# Redesigning a minibinder for a Methylobacterium antidote protein

The target is a putative addiction module antidote protein from an unclassified Methylobacterium, or possibly one domain of it.

Target sequence: MAIETQPWDAAEVLNTPADIAAYLDTYLEDGTQEEVLRALNTIARSKGMSALARETGISREALYKAFSDNGNPTLDTLLRVLKAFGVRLAVAA

Starting binder, 92 residues: SAKEKFFRKVFYMMADKVQEFEQEKGGIIGFEEFKDEFDKQFPKIVARVKKYVAENPGQEPVDVTKEDEDFYYKLFYKFFFNKLFPGEPVNQ

Backbone model:
Amino acid sequence: MAIETQPWDAAEVLNTPADIAAYLDTYLEDGTQEEVLRALNTIARSKGMSALARETGISREALYKAFSDNGNPTLDTLLRVLKAFGVRLAVAA
Amino acid sequence: SAKEKFFRKVFYMMADKVQEFEQEKGGIIGFEEFKDEFDKQFPKIVARVKKYVAENPGQEPVDVTKEDEDFYYKLFYKFFFNKLFPGEPVNQ
């Protein structure tokens, strides 16, 4: 017997830069490009796409396309977005 | 701790899988149907994270016991059940 769910969005648990970093790192460590892009999309929704677009100078439509399942954002796009999330890339050995 | 970091990764992956499942079902899910999907995904994700930790020398060793898995299974199941079905009693 099925009932109507309340929609669940993983973005609900991403409240601080530390949460964002840990969440994204989960997929950067051991994820496909598709999983990383989905994680970036989830984080973008937690920040708000309009605010992210304003902070990065990238249109909302371009951000949606960049983080789609088949997206391939430029390095410039990725770095601008990460900066807006309050996180940075680091190289782990 | 290393155990907490381990299950934090499991939690985030489960959060995404639950979201994907809810969307796939169009927001209409049976309780047994949710339990079946959760029981499918949770051990797969635990195994995935175990494999990653074992294969990466930069990772702190972690001893994840069956008791640990049972504890976090119950904790995460209750969390996501309550998110999807607010006001319903969580019975497995």
């Amino acid at each position: 017997m099925a009932i109507e769910t309340q929609p669940w969005d993983a973005a609900e648990v991403l409240n601080t830069p530390a949460d964002i970093a840990a969440y994204l790192d989960t997929y950067l460590e051991d994820g496909t490009q598709e999983e990383v892009l989905r994680a970036l999309n989830t984080i973008a929704r937690s920040k708000g796409m309009s605010a992210l677009a304003r902070e990065t100078g990238i249109s909302r439509e371009a951000l949606y396309k960049a983080f789609s399942d088949n997206g391939n954002p430029t390095l410039d796009t990725l770095l601008r977005v990460l900066k807006a999330f309050g996180v940075r890339l680091a190289v782990a050995a | 701790s290393a155990k907490e970091k381990f299950f934090r990764k499991v939690f985030y992956m489960m959060a995404d899988k639950v979201q994907e499942f809810e969307q796939e079902k169009g927001g209409i899910i049976g309780f047994e149907e949710f339990k079946d999907e959760f029981d499918k995904q949770f051990p797969k994700i635990v195994a995935r994270v175990k494999k990653y930790v074992a294969e990466n020398p930069g990772q702190e060793p972690v001893d994840v016991t069956k008791e640990d898995e049972d504890f976090y299974y119950k904790l995460f199941y209750k969390f996501f059940f309550n998110k999807l079905f607010p006001g319903e009693p969580v019975n497995q």

The site has two parts. The target's extended N-terminal stretch, including I3, T5, Q6 and W8, meets the binder's first and third helices and nearby loops. Next to it, a largely helical surface presents V13, A22, Y23, T26 and Y27 to the binder's first helix, with the acidic E29, D30 and E35 at one edge.

All structures and outcomes here come from computation, with no experimental measurement. Each trial modifies the best design so far and is compared with it.

## Trial 1

With F to A at position 11 and Y to I at position 52, the binder is predicted to underperform the starting design. In the binder's first helix, F11 rests against the target's V13, a contact that the small alanine gives up. I52, in the second helix, still touches the target's E29 and D30. The binder's Q59 gains a hydrogen bond to E29, while its R48 loses one to the D30 backbone. Lost hydrophobic packing is a plausible cause, though either substitution could be responsible. Neither is kept.

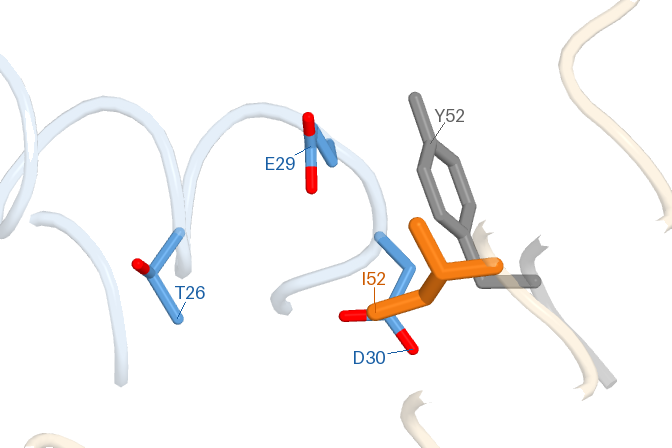
Y to I at position 52 near the target's T26, E29 and D30, with the old side chain in gray, the new one in orange and target residues in blue. Only one of the repeated predictions is pictured each time, with dashes for its possible hydrogen bonds; only those that persist from model to model count as bonds in the text.

## Trial 2

Changing F to Y at position 80 makes the binder a weaker partner in the prediction. Both rings pack from the third helix against the target's W8. Around them, the binder's L84 gains contact with W8 and its F79 loses it. The added hydroxyl may sit poorly in this nonpolar cluster, so F80 stays.

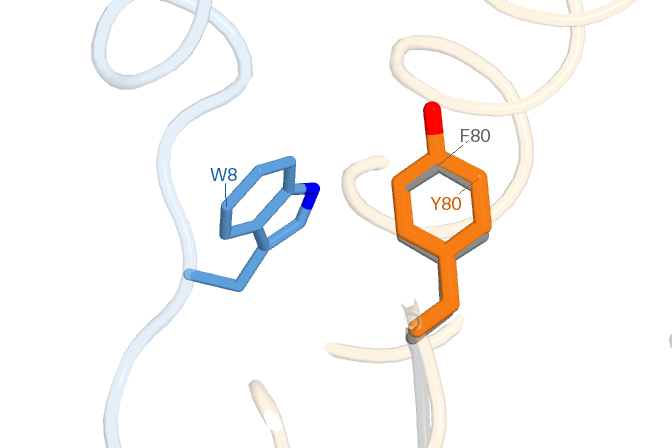
F to Y at position 80 beside the target's W8.

## Trial 3

K to Y at position 9 appears to impair predicted binding severely. The binder's K9 lies against the target's T26 and forms a salt bridge with E29. Tyrosine removes the positive charge and replaces a flexible chain with a bulky ring, either of which could matter. The variant cannot be placed reliably on the target, so its new contacts are unknown. K9 stays.

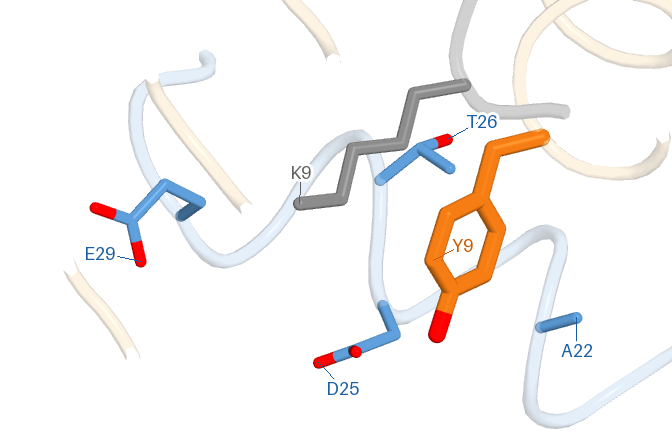
K to Y at position 9 near the target's A22, D25, T26 and E29.

## Trial 4

In the presence of E to K at position 32 and L to K at position 75, modelled binding appears enhanced. These positions, in the binder's second and third helices, make no lasting contact with the target before or after, so direct interactions do not explain the gain. Added positive charge might suit the acidic target at a distance. Both lysines are carried forward.

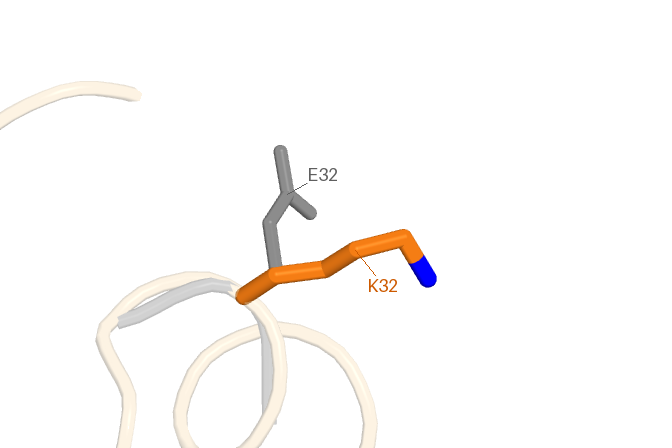
E to K at position 32, with no target residue close enough to draw.

## Trial 5

Against the best design so far, a variant with K to Q at position 9, Y to L at position 12 and F to N at position 85 loses heavily on predicted affinity. It has no trustworthy bound arrangement. The binder gives up the lysine that pairs with the target's E29, the ring that covers V13, A22 and Y23, and a loop ring lying on I3 and T5. Replacing K9 again accompanies a large drop, but any of the three could contribute. All are discarded.

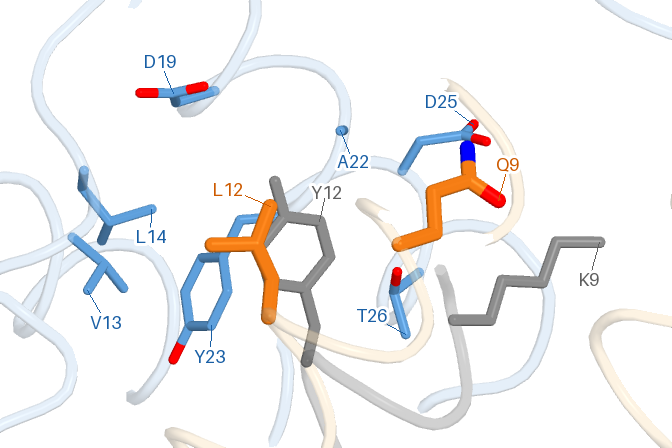
Y to L at position 12 and K to Q at position 9, near target residues including V13, A22, Y23 and T26.

## Trial 6

As long as E to Q at position 22 is included, the binder is expected to outbind the best design so far. From the binder's first helix, E22 hydrogen bonds to the target's T5. Glutamine preserves that bond, adds others to the backbone of Q6 and W8, and packs against P7. Its amide can donate hydrogen bonds as well as accept them, which probably suits this exposed backbone better than a carboxylate does. Nearby, the binder's L84 picks up contact with W8 as its Q19 lets go. Q22 is kept.

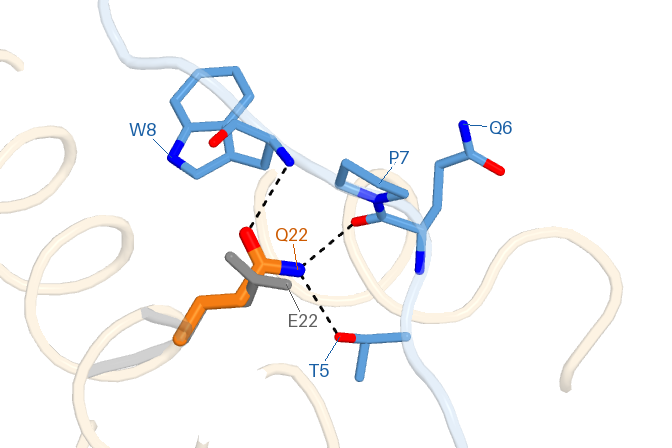
E to Q at position 22 alongside the target's T5, Q6, P7 and W8.

## Trial 7

Together, Y to F at position 12, P to N at position 43 and E to Y at position 88 make the binder grip the target better in the model. F12 covers the same target residues as the tyrosine did: V13, A22 and Y23. In the binder's last loop, E88 only grazes the target's I3, whereas Y88 packs against it. Position 43 stays out of contact, although removing a proline might steady the second helix. The binder's A15 loses a backbone hydrogen bond to W8. Better cover for I3 is an appealing explanation, but the credit cannot be divided. All three are kept.

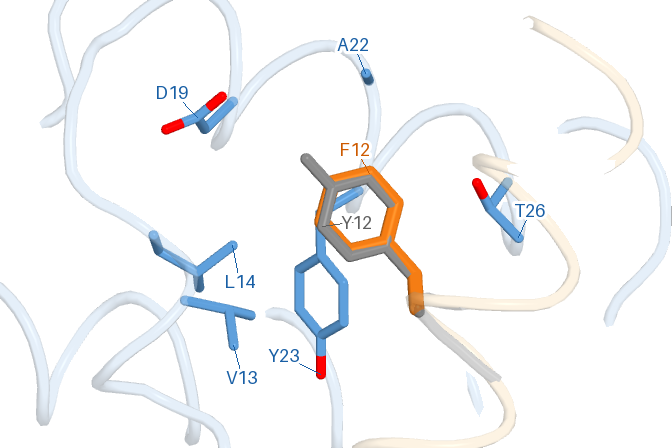
Y to F at position 12 near target residues including V13, A22 and Y23.

## Trial 8

The combination of I to M at position 28 and F to W at position 31 appears to have little effect on predicted binding. In the loop after the binder's first helix, M28 keeps the contacts with the target's A2 and I3 and also reaches E4. W31 sits on I3 as the phenylalanine did. This end of the site seems to accept other hydrophobic shapes without rewarding them. Neither substitution is adopted.

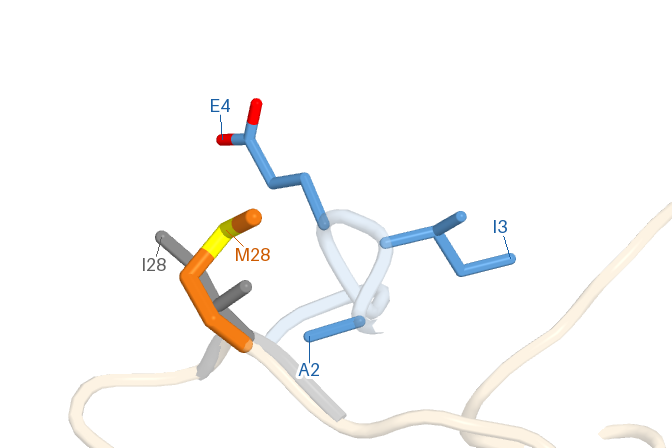
I to M at position 28 next to the target's A2, I3 and E4.

## Trial 9

With L to Q at position 84, computed binding appears diminished. At the end of the binder's third helix, L84 packs against the target's T5 and W8 and makes a backbone-to-backbone hydrogen bond with Q6. Glutamine retains the T5 contact and the backbone bond but loses W8. A polar amide is probably a poorer neighbor for the indole ring, and leucine stays.

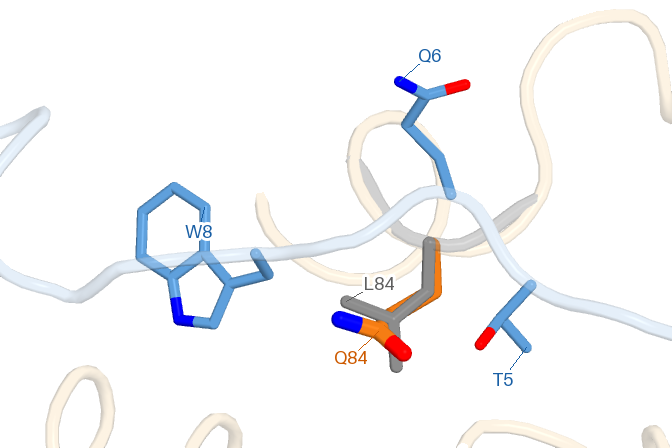
L to Q at position 84 by the target's T5, Q6 and W8.

## Trial 10

A variant with F to Y at position 12, A to S at position 15 and Q to H at position 22 roughly ties the best design so far on predicted affinity. The binder's Y12 covers the same patch as F12, and S15 trades packing on the target's W8 for hydrogen bonds to it. H22 still bonds to T5 and the Q6 backbone, and packs on Q6 and P7, but misses the W8 backbone. The binder also loses its Q19 bond to D9, its F79 contact with V13 and its L84 contact with T5. Gains and losses may cancel, and none of the three is retained.

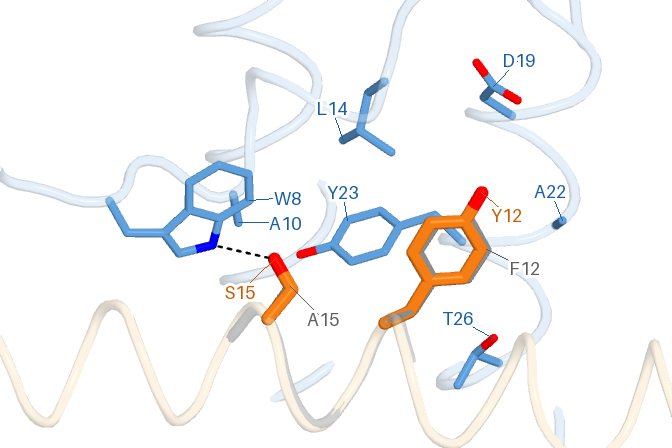
F to Y at position 12 and A to S at position 15, near target residues including W8, A10, A22 and Y23.

## Trial 11

Carrying I to P at position 28 and L to Y at position 84, the binder is predicted to fall short of the best design so far. Both new residues keep the old contacts, and P28 adds the target's E4. However, the binder's G27 loses its backbone hydrogen bonds to T5, and its Q22 comes away from P7. Proline may distort the loop, or the larger tyrosine may displace the target's chain. Both are dropped.

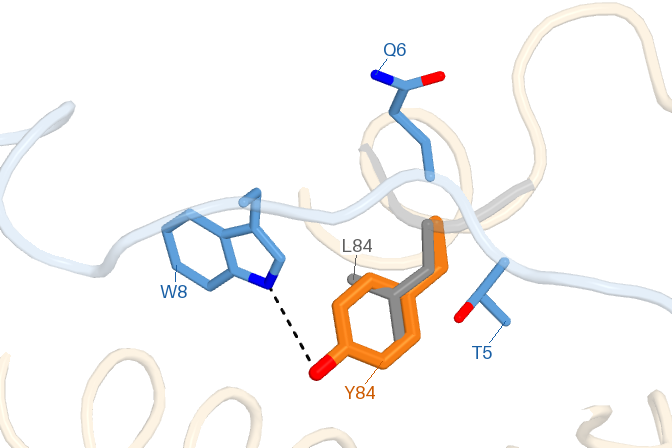
L to Y at position 84 by the target's T5, Q6 and W8.

## Trial 12

Changing A to L at position 15 makes the modelled binding worse. Alanine in the binder's first helix touches the target's W8, and leucine reaches A10 and V13 as well. Yet the binder's F12 loses V13, and its Q22 loses both P7 and the bond to the W8 backbone. The bulkier side chain seems to wedge the surfaces apart, gaining contacts at its neighbors' expense. A15 stays.

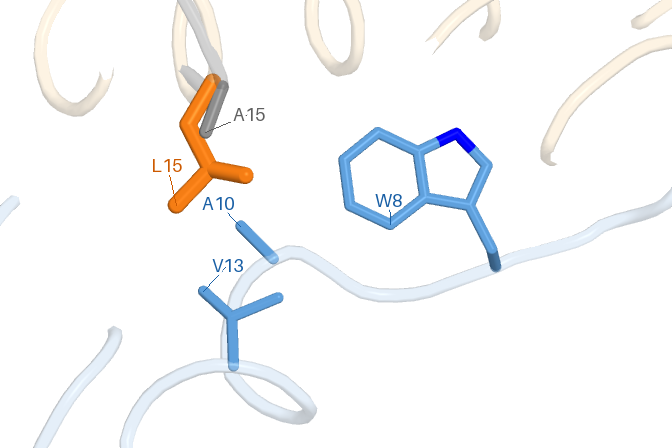
A to L at position 15 among the target's W8, A10 and V13.

## Trial 13

L to A at position 84 appears to weaken predicted binding. Like glutamine, alanine keeps the target's T5 and the backbone bond to Q6 but loses W8. The binder's Q19 stops bonding to D9, and its Q22 slips from P7 and the W8 backbone. A restored backbone bond from the binder's A15 to W8 and a salt bridge from its K83 to E12 evidently do not compensate. Position 84 seems to need enough nonpolar bulk to reach W8, so leucine remains.

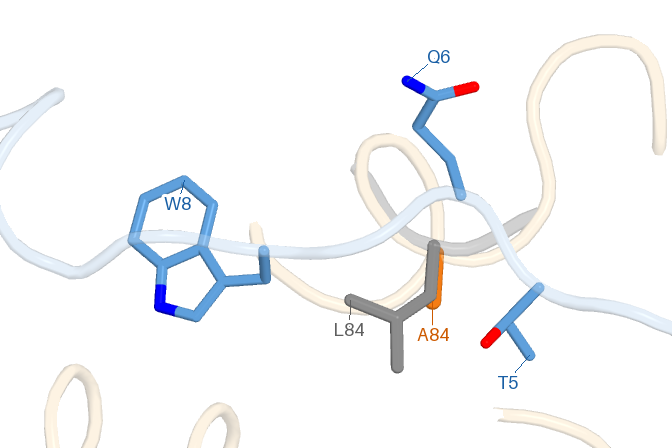
L to A at position 84 by the target's T5, Q6 and W8.

## Trial 14

In the presence of Q to E at position 59, predicted binding appears essentially unaffected. Neither residue in this binder loop holds a contact with the target. The added negative charge has no evident cost here, which cautions against explaining trial 4 by overall charge alone. The substitution is not kept.

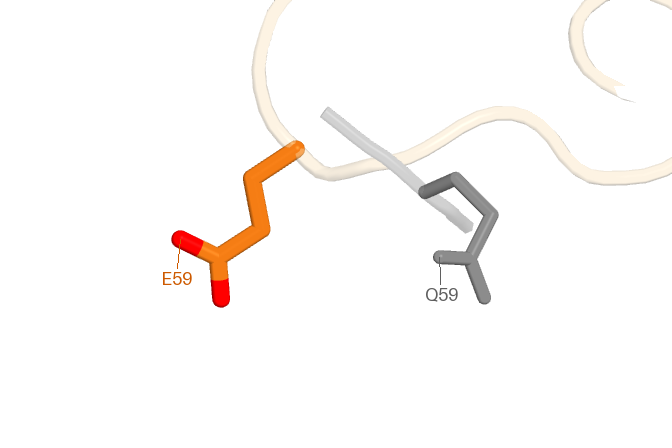
Q to E at position 59, with the old binder laid onto the new pose and no target residue close enough to draw.

## Trial 15

Against the best design so far, D to E at position 16, R to Y at position 48 and F to M at position 85 together lose by a wide margin on computed affinity. The binder's D16 hydrogen bonds to the target's Y23 and Y27 and packs on Y23, while the longer glutamate keeps only the Y23 bond. Y48 hydrogen bonds to D30 but cannot replace arginine's salt bridges with D30 and E35. M85 still covers I3 and T5.

The binder's F31 gains a backbone bond to the target's M1, but its K9, M13 and I28 lose packing on E29, Y27 and A2, respectively. The broken polar interactions are likely culprits, though no substitution is tested alone. All three are discarded.

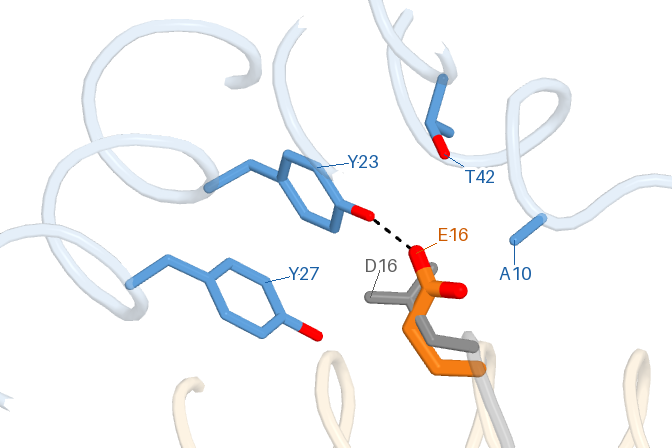
D to E at position 16 near the target's A10, Y23, Y27 and T42.

## Trial 16

With R to P at position 8 and L to Y at position 84, the binder is expected to trail the best design so far. Proline gives up R8's contact with the target's A22 and may disrupt the binder's first helix, where K9 stops packing on E29. Y84 again preserves leucine's contacts. The binder's K5 gains a salt bridge with D25, and its A15 a backbone bond to W8. Both variants with Y84 also introduce a proline, so tyrosine's own effect remains unknown. Neither substitution is kept.

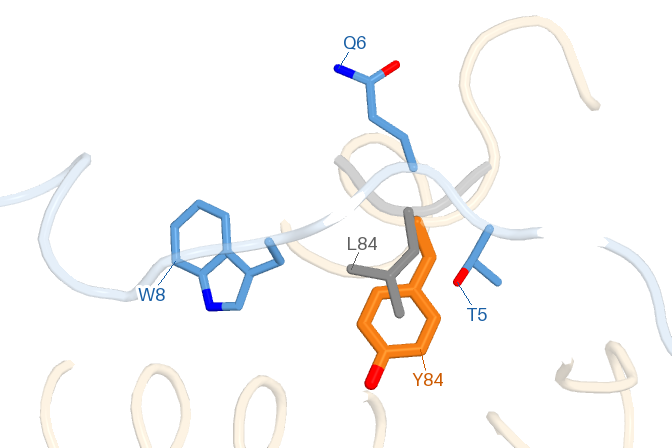
L to Y at position 84 with the target's T5, Q6 and W8.

## Trial 17

Changing A to S at position 15 leaves the binder holding the target about as well as before in the prediction. Packing on the target's W8 gives way to a hydrogen bond from the binder's backbone. Alongside the leucine result, this suggests that small size matters more here than polarity. Alanine is retained.

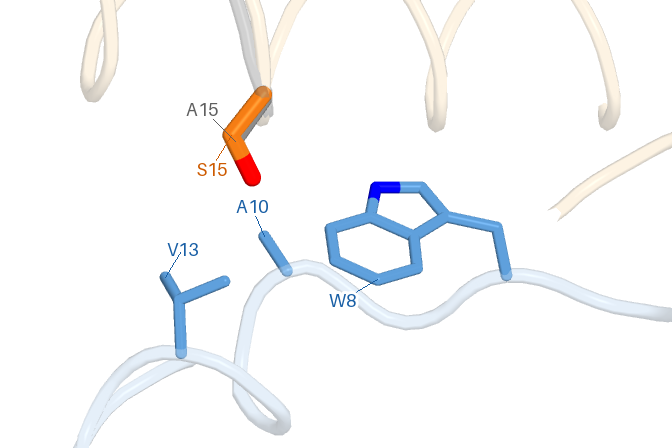
A to S at position 15 among the target's W8, A10 and V13.

## The resulting design

The best design overall comes from trial 7. Relative to the start, it has Y to F at position 12, E to Q at 22, E to K at 32, P to N at 43, L to K at 75 and E to Y at 88. It is predicted to bind far better than the starting binder, and its interface is modelled with confidence.

Final sequence: SAKEKFFRKVFFMMADKVQEFQQEKGGIIGFKEFKDEFDKQFNKIVARVKKYVAENPGQEPVDVTKEDEDFYYKKFYKFFFNKLFPGYPVNQ

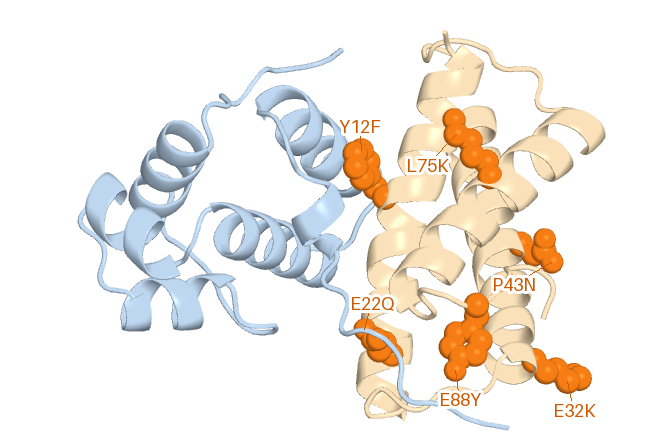
The whole final complex, with the target in pale blue, the binder in pale orange and the side chains that differ from the start as orange spheres.

## What this target wants

The predictions favor a close, mostly nonpolar fit around the target's W8, with phenylalanine at binder position 80, leucine at 84 and a small alanine or serine at 15. Along the target's N-terminal backbone, they favor glutamine over glutamate at binder position 22, supported by main-chain hydrogen bonds from 27, 29 and 84. Hydrophobic or aromatic side chains at 28, 31, 85 and 88 cover the target's I3, with some apparent freedom of shape.

On the helical surface, the favored design has aromatic rings at binder positions 11 and 12 against the target's V13, and aspartate at 16 bridging Y23 and Y27. The binder's K9 and R48 meet the acidic edge. Of these choices, only K9 is supported by a single substitution.

The predictions argue against replacing that lysine, adding bulk at 15, adding a hydroxyl at 80, or making 84 small or polar. Less certainly, they discourage prolines at 8 and 28. Extra contacts seem to help only when the neighboring packing and hydrogen bonds largely survive.